The target was a peptidoglycan binding domain-containing protein from Enterobacteriaceae, and the sequence used may represent a single domain of it. Its site was mostly helical, with aliphatic side chains lying among charged residues and short stretches of loop.

Target sequence: AVAAKMLQRWLNVFNQKGMLYPDMDTDGCIGPRTINALRVFLEKRGKDGELVMLTALNCTQGERYLALAEKREANESFVYGWVKERVGV

Starting design, a 65-residue minibinder: NNNSYSRYMLLYQKIFRDVATEPGVSEAEDRSFEQQLLGLLPTEKERRIFRAYAQSVYDALKAAQ

In silico complex, binder last:
Amino acid sequence: AVAAKMLQRWLNVFNQKGMLYPDMDTDGCIGPRTINALRVFLEKRGKDGELVMLTALNCTQGERYLALAEKREANESFVYGWVKERVGV
Amino acid sequence: NNNSYSRYMLLYQKIFRDVATEPGVSEAEDRSFEQQLLGLLPTEKERRIFRAYAQSVYDALKAAQ
């Protein structure tokens, strides 16, 4: 549910104060409302929006892995590899 | 606008993978989410590519069990 909530949170943030689509509950349950928001977001932002959302989701997931590693709830070698592969510089 | 739909394949794949690989998500939930993302793909070729990707994610989850 965490990854689904990350998507819902970013879609809410990017809805231009509700002008593109209403805020949705960030309940981690992906249904027609979330899919519609994603469709409208991409229709408005196009390829730039695809890149921005990919980047945003990786940022949020990276923070999650950082927090888990700090609590020793995730393997630090896995987190290093994930960051290297997904956030790439 | 077929090229626009095809260009978003990477995002749909990433979203699916991130959701499907979380602990506690049932296969039924993953299958339901897969169907909803398939609704965003306009051609059977694109849907087949996404289904193959989704299958590779399911296979990887089984191998990690």

All structures and binding outcomes described here were computed, and none was measured. Each variant was made by editing the binder that was the running best at the time, and was compared with it.

## Variant 1: Q36L

Q36, in the binder's second helix, hydrogen-bonded to the backbone of target I30 and lay against target G31 and I35. With Q36L, the modelled interaction got much weaker. The binder could not be placed reliably, perhaps because leucine has no side-chain amide to pair with that backbone.

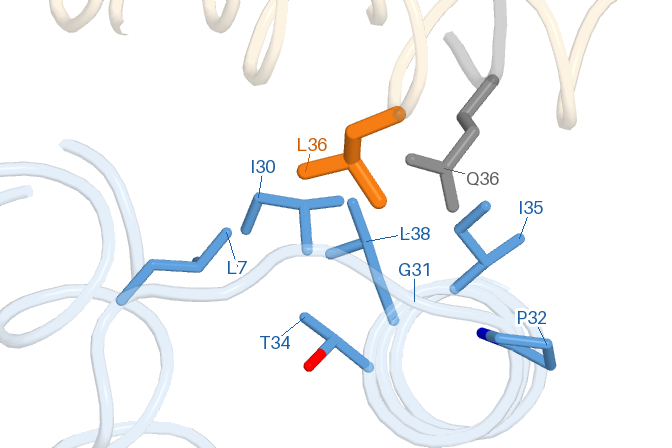
Q36L, with the old side chain in gray, the new one in orange, and target residues including I30, G31 and I35 in blue. In every panel, a dashed line is a polar contact in that particular model; only those that persist from model to model count as bonds in the text.

## Variant 2: R7K

R7K altered a binder loop residue that rested against target K47, bringing like charges together. Computed binding stayed about level, and the edit was not kept. Lysine still touched K47 and was still positive, so the local chemistry probably changed little.

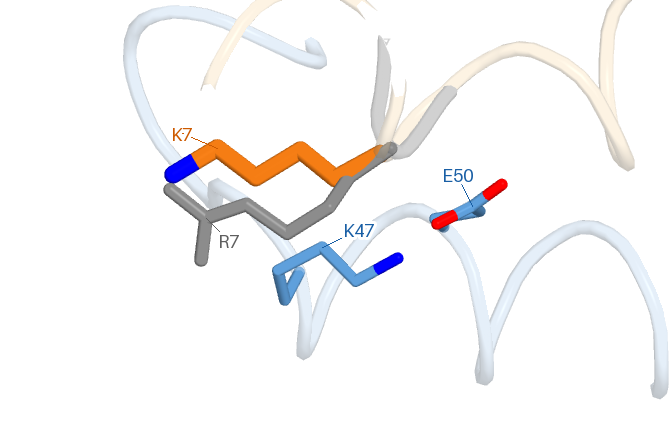
R7K beside target K47 and E50.

## Variant 3: Q36Y

Q36Y put an aromatic ring in place of the glutamine that bonded to the backbone of target I30. The variant underperformed badly in silico, and no dependable complex emerged. Tyrosine can form hydrogen bonds, so its sharing leucine's fate suggested that the size and geometry of the amide mattered.

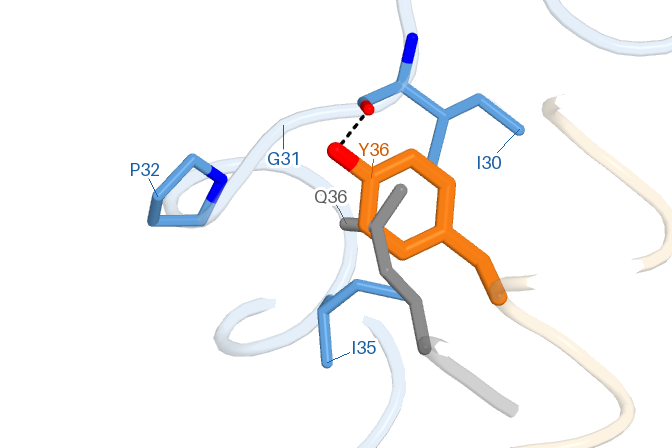
Q36Y with target I30, G31, P32 and I35.

## Variant 4: L40P

Binder L40, a helical turn beyond Q36, sat against target I35, L38 and R39. L40P was far inferior by the score, and its placement on the target was uncertain. Proline lacks the backbone NH that a helix needs, so it may have distorted the second helix as well as removing leucine's contacts.

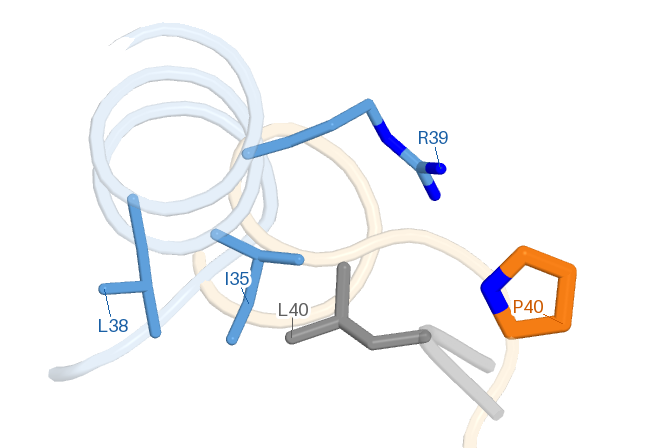
L40P laid onto the earlier design's pose, with target I35, L38 and R39.

## Variant 5: D18G

D18G removed an acidic side chain in the binder's first helix that only grazed target A3. Computed binding went down. Glycine grazed A3 too, but binder V19 lost its contact there, while hydrogen bonds appeared from the binder's Y8 backbone to target E50 and from binder K14 to target Q61. Lost charge or a floppier helix could have been responsible.

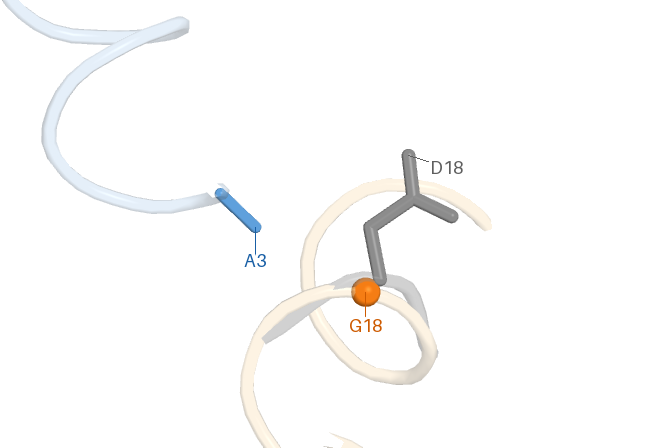
D18G near target A3.

## Variant 6: R17G

R17, in the binder's first helix, held its positive charge near target R86. R17G left the modelled interaction essentially unchanged and was set aside. Glycine made no lasting target contact, and the binder's L10 backbone gained a hydrogen bond to target E50. Any relief from repulsion may have been offset by glycine's poor helix propensity.

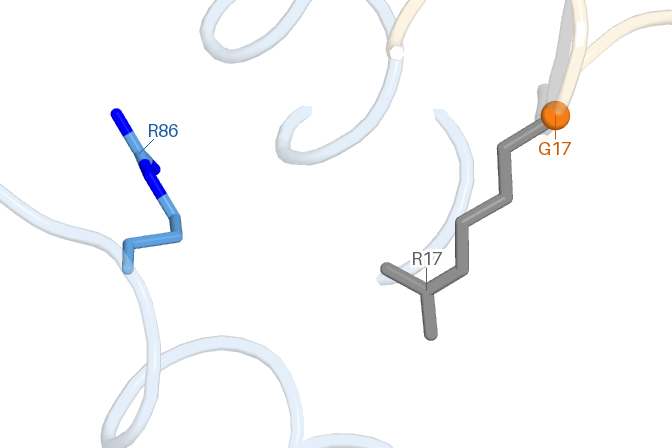
R17G near target R86.

## Variant 7: L40F

L40F enlarged the binder leucine that met target I35, L38 and R39. It underperformed the running best in silico. The complex was too uncertain to assign new contacts, but a rigid ring may have fitted this patch poorly despite being hydrophobic.

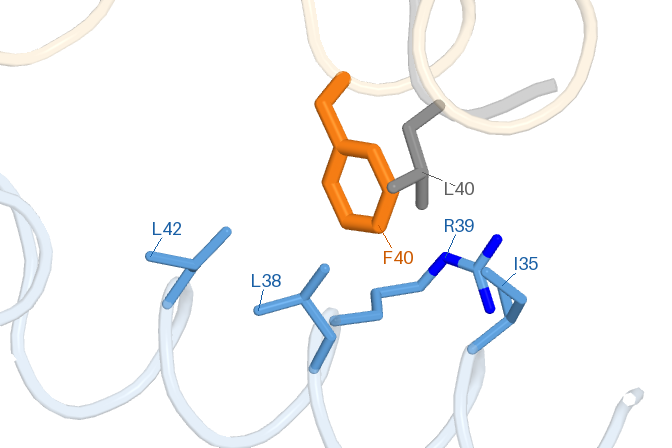
L40F with target I35, L38, R39 and L42.

## Variant 8: L40V

L40V shortened the same side chain facing target I35, L38 and R39. The modelled interaction got weaker. Valine only brushed I35, which binder L37 now contacted, and binder V19 lost touch with target A3. Valine apparently lacked the reach to cover the patch.

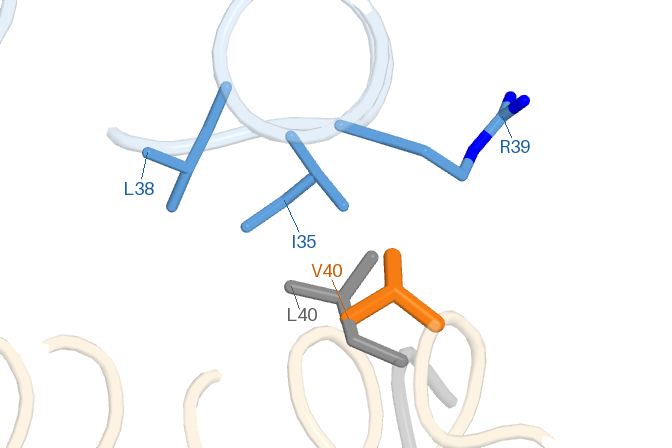
L40V facing target I35, L38 and R39.

## Variant 9: L11F

L11, in the binder's first helix, nestled among target L42, E50, M53 and L54, with its backbone hydrogen-bonded to E50. L11F sent computed binding sharply down and left no trustworthy bound arrangement. The pocket was probably too tight for a phenyl ring.

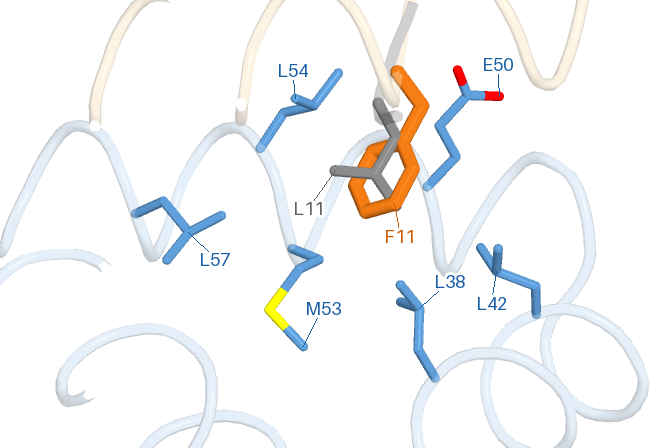
L11F among target residues including L42, E50, M53 and L54.

## Variant 10: L40K

L40K introduced a charge where binder leucine had touched target I35, L38 and R39. By the score, it was markedly inferior. The binding mode was unresolved, but a positive group would plausibly be unwelcome both against aliphatic side chains and beside R39.

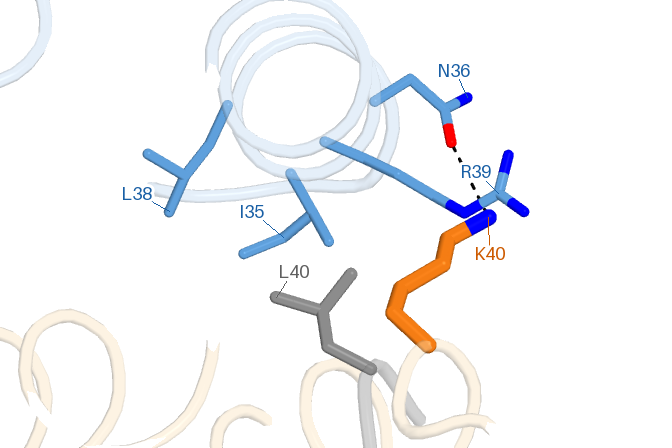
L40K with target I35, N36, L38 and R39.

## Variant 11: D30R

D30R reversed a charge in the binder's second helix, at a position without persistent target contact. Computed binding went up, and this variant became the running best. Arginine did not engage the target steadily either, so the contacts did not explain the gain. An effect on the binder's own fold or on longer-range electrostatics was possible.

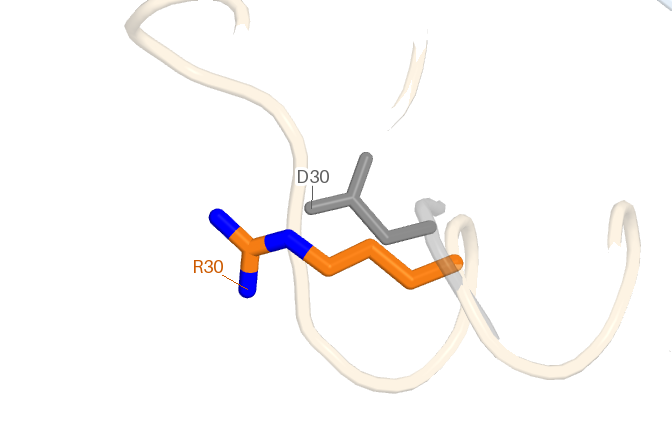
D30R, with no target residue close enough to be drawn.

## Variant 12: V19I

V19, in the binder's first helix, leaned on target A3 and A4. V19I outperformed the running best in silico and was carried forward with D30R. Isoleucine kept those contacts and also reached target I30, although binder I15 lost its contact with target L7. The extra carbon likely filled space between the target's N-terminal helix and its I30 loop.

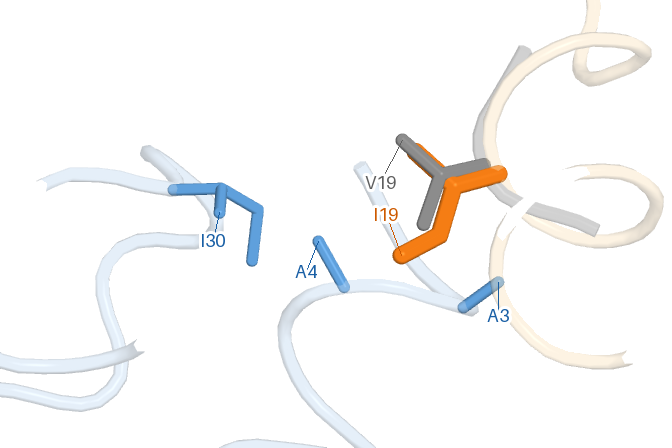
V19I with target A3, A4 and I30.

## Variant 13: Y8S

Y8, in the loop before the binder's first helix, hydrogen-bonded to the backbone of target L42 and lay across target L42, G46, K47 and E50. Y8S made the modelled interaction far weaker. Serine merely skimmed E50, and the backbones of binder L10 and L11 lost their hydrogen bonds to that residue. The ring seemed both to cover the surface and to position the start of the helix.

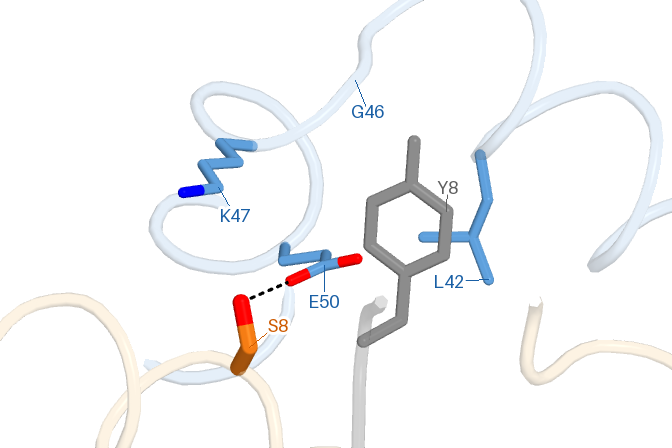
Y8S with target L42, G46, K47 and E50.

## Variant 14: L61I

L61I changed a residue in the binder's third helix that had no regular contact with the target. The two designs were comparable by the score, so leucine stayed. Isoleucine also remained out of the interface, where such a conservative swap was presumably easy to accommodate.

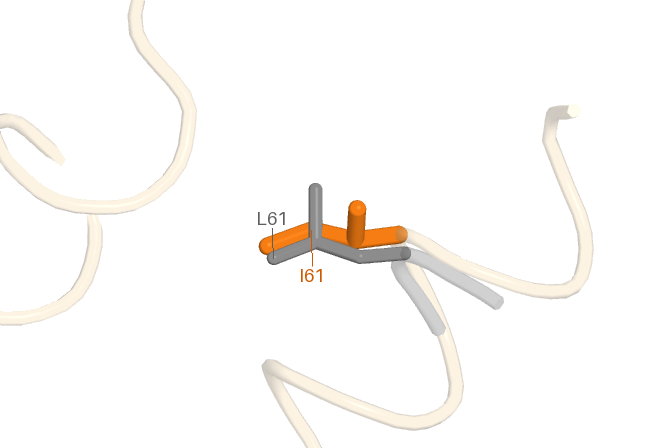
L61I, with no target residue within drawing range.

## Variant 15: Y12V

Y12, in the binder's first helix, covered target L38 and L42. Computed binding dropped steeply with Y12V. Valine held no stable contact with the target, and binder Y8 slipped off target G46 and K47, although binder I15 regained target L7. The large side chain probably bridged a gap and helped to seat Y8.

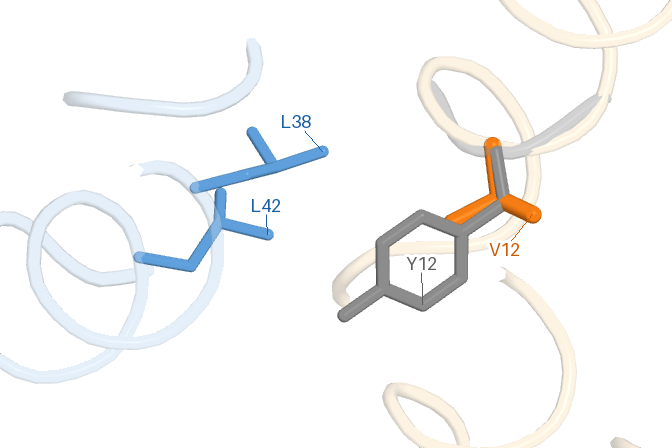
Y12V opposite target L38 and L42.

## Variant 16: D18S

D18S placed a small neutral side chain where binder aspartate had marginal contact with target A3. The variant was inferior by the score. Serine hydrogen-bonded to target Q61, and binder K14 bonded to target Q61 and the R86 backbone while leaving target L57. Binder I15 regained target L7, but binder E22 no longer rested against target A1. Since glycine had also fared worse, the aspartate's charge may have mattered, perhaps by orienting K14 a turn away.

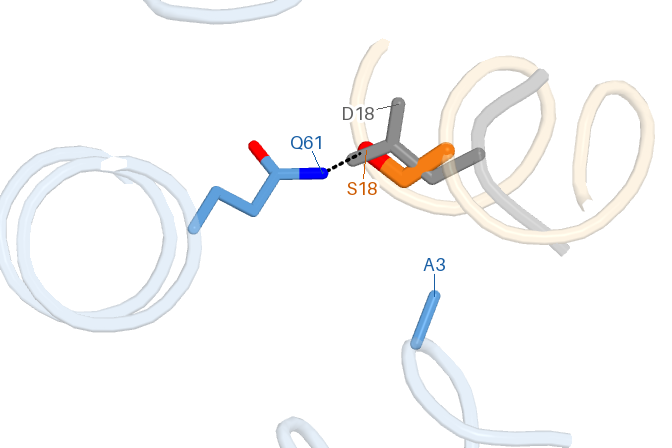
D18S with target A3 and Q61.

## Variant 17: F33L

F33, in the binder's second helix, touched target I30. With F33L the modelled interaction got stronger, and the edit joined D30R and V19I in the running best. Leucine preserved the I30 contact, while binder I15 now met target L7 and L38. A smaller side chain may have let the neighboring surfaces settle closer together.

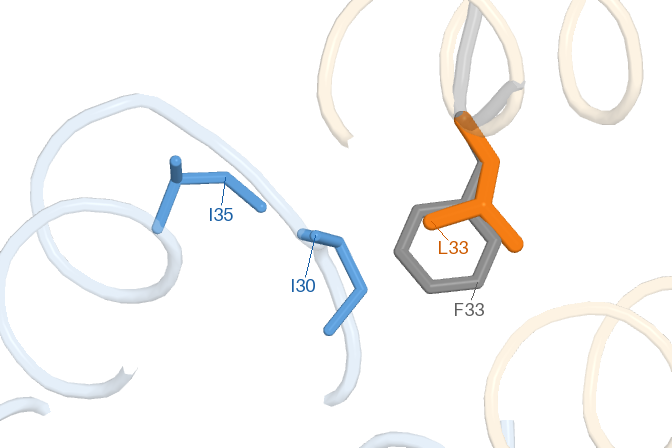
F33L beside target I30 and I35.

## Variant 18: L61I

L61I was made again, now in the design carrying F33L, where binder L61 still lay outside the interface. It performed about equally in silico and was not retained. Isoleucine again found no consistent partner on the target, suggesting little preference between the two isomers here.

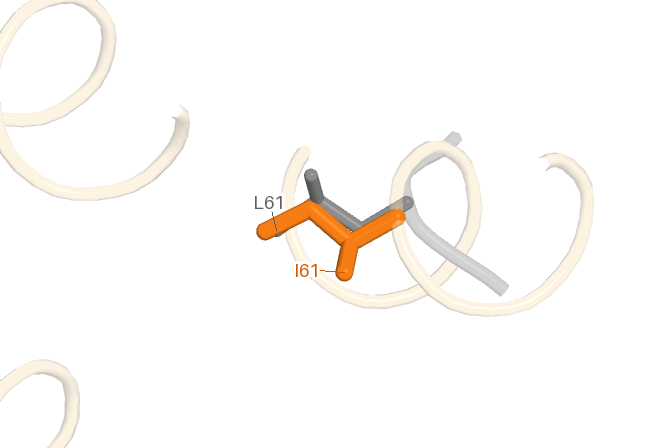
L61I, with no target residue near enough to appear.

## Variant 19: Y8L

Y8L replaced the binder tyrosine that bonded to the target's L42 backbone and spread over target L42, G46, K47 and E50. Computed binding went down, and tyrosine stayed. Leucine engaged only E50, through packing and a hydrogen bond from its own backbone. Binder R7 picked up target L51, and binder K14 gained contacts with target N58 and Q61, but binder L11 lost its hold on E50 and binder I15 left target L38. Hydrophobic bulk appeared to replace only part of what tyrosine supplied.

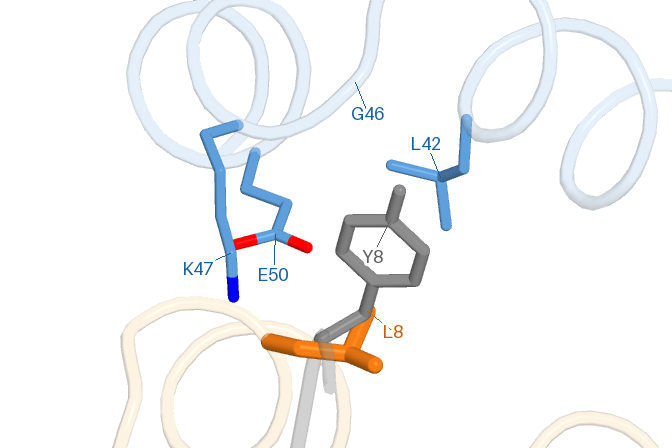
Y8L against target L42, G46, K47 and E50.

## The resulting design

The best design overall was variant 17, V19I+D30R+F33L relative to the start. It far outperformed the starting design in silico, and its interface was predicted with confidence.

Final sequence: NNNSYSRYMLLYQKIFRDIATEPGVSEAERRSLEQQLLGLLPTEKERRIFRAYAQSVYDALKAAQ

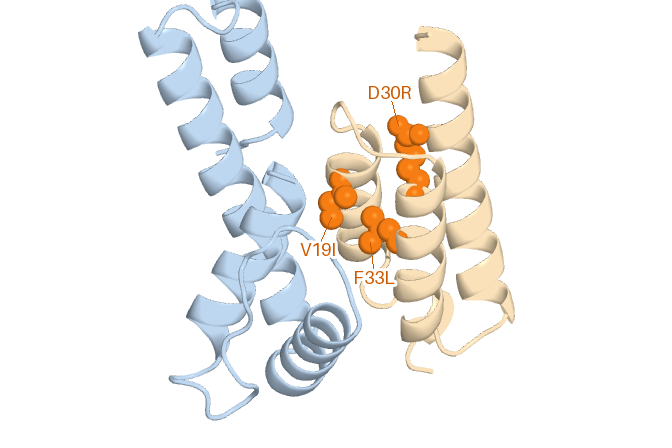
The whole final complex, with the target in pale blue, the binder in pale orange, and the side chains of V19I+D30R+F33L as orange spheres.

## What the predictions favored

The predictions favored closely fitted hydrophobic side chains, flanked by hydrogen bonds to the target's backbone. At the start of the binder's first helix, that meant tyrosine at position 8 bonding to target L42, leucine at 11 in the pocket by target M53 and L54, and a large ring at 12 over target L38 and L42. Target E50 accepted hydrogen bonds from the binder's backbone here. Farther along, isoleucine at 19 reached more of the target than valine did. Binder K14, I15 and E22 also contributed contacts, with E22 bonding to the backbone of target A1, V2 and A3, but none of these was varied.

On the binder's second helix, the models preferred leucine to phenylalanine at 33, glutamine at 36 for the backbone of target I30, and leucine at 40 against target I35, L38 and R39. They also favored arginine at binder position 30 and aspartate at 18, for reasons the direct contacts left unclear. The edits tried at 7, 17 and 61 made little difference.

The changes to avoid, judged by the largest predicted losses, were small side chains at binder positions 8 or 12, a ring at 11, loss of the amide at 36, and proline or lysine at 40. Size appeared to matter as much as hydrophobicity, since both phenylalanine and valine underperformed leucine at 40 in silico.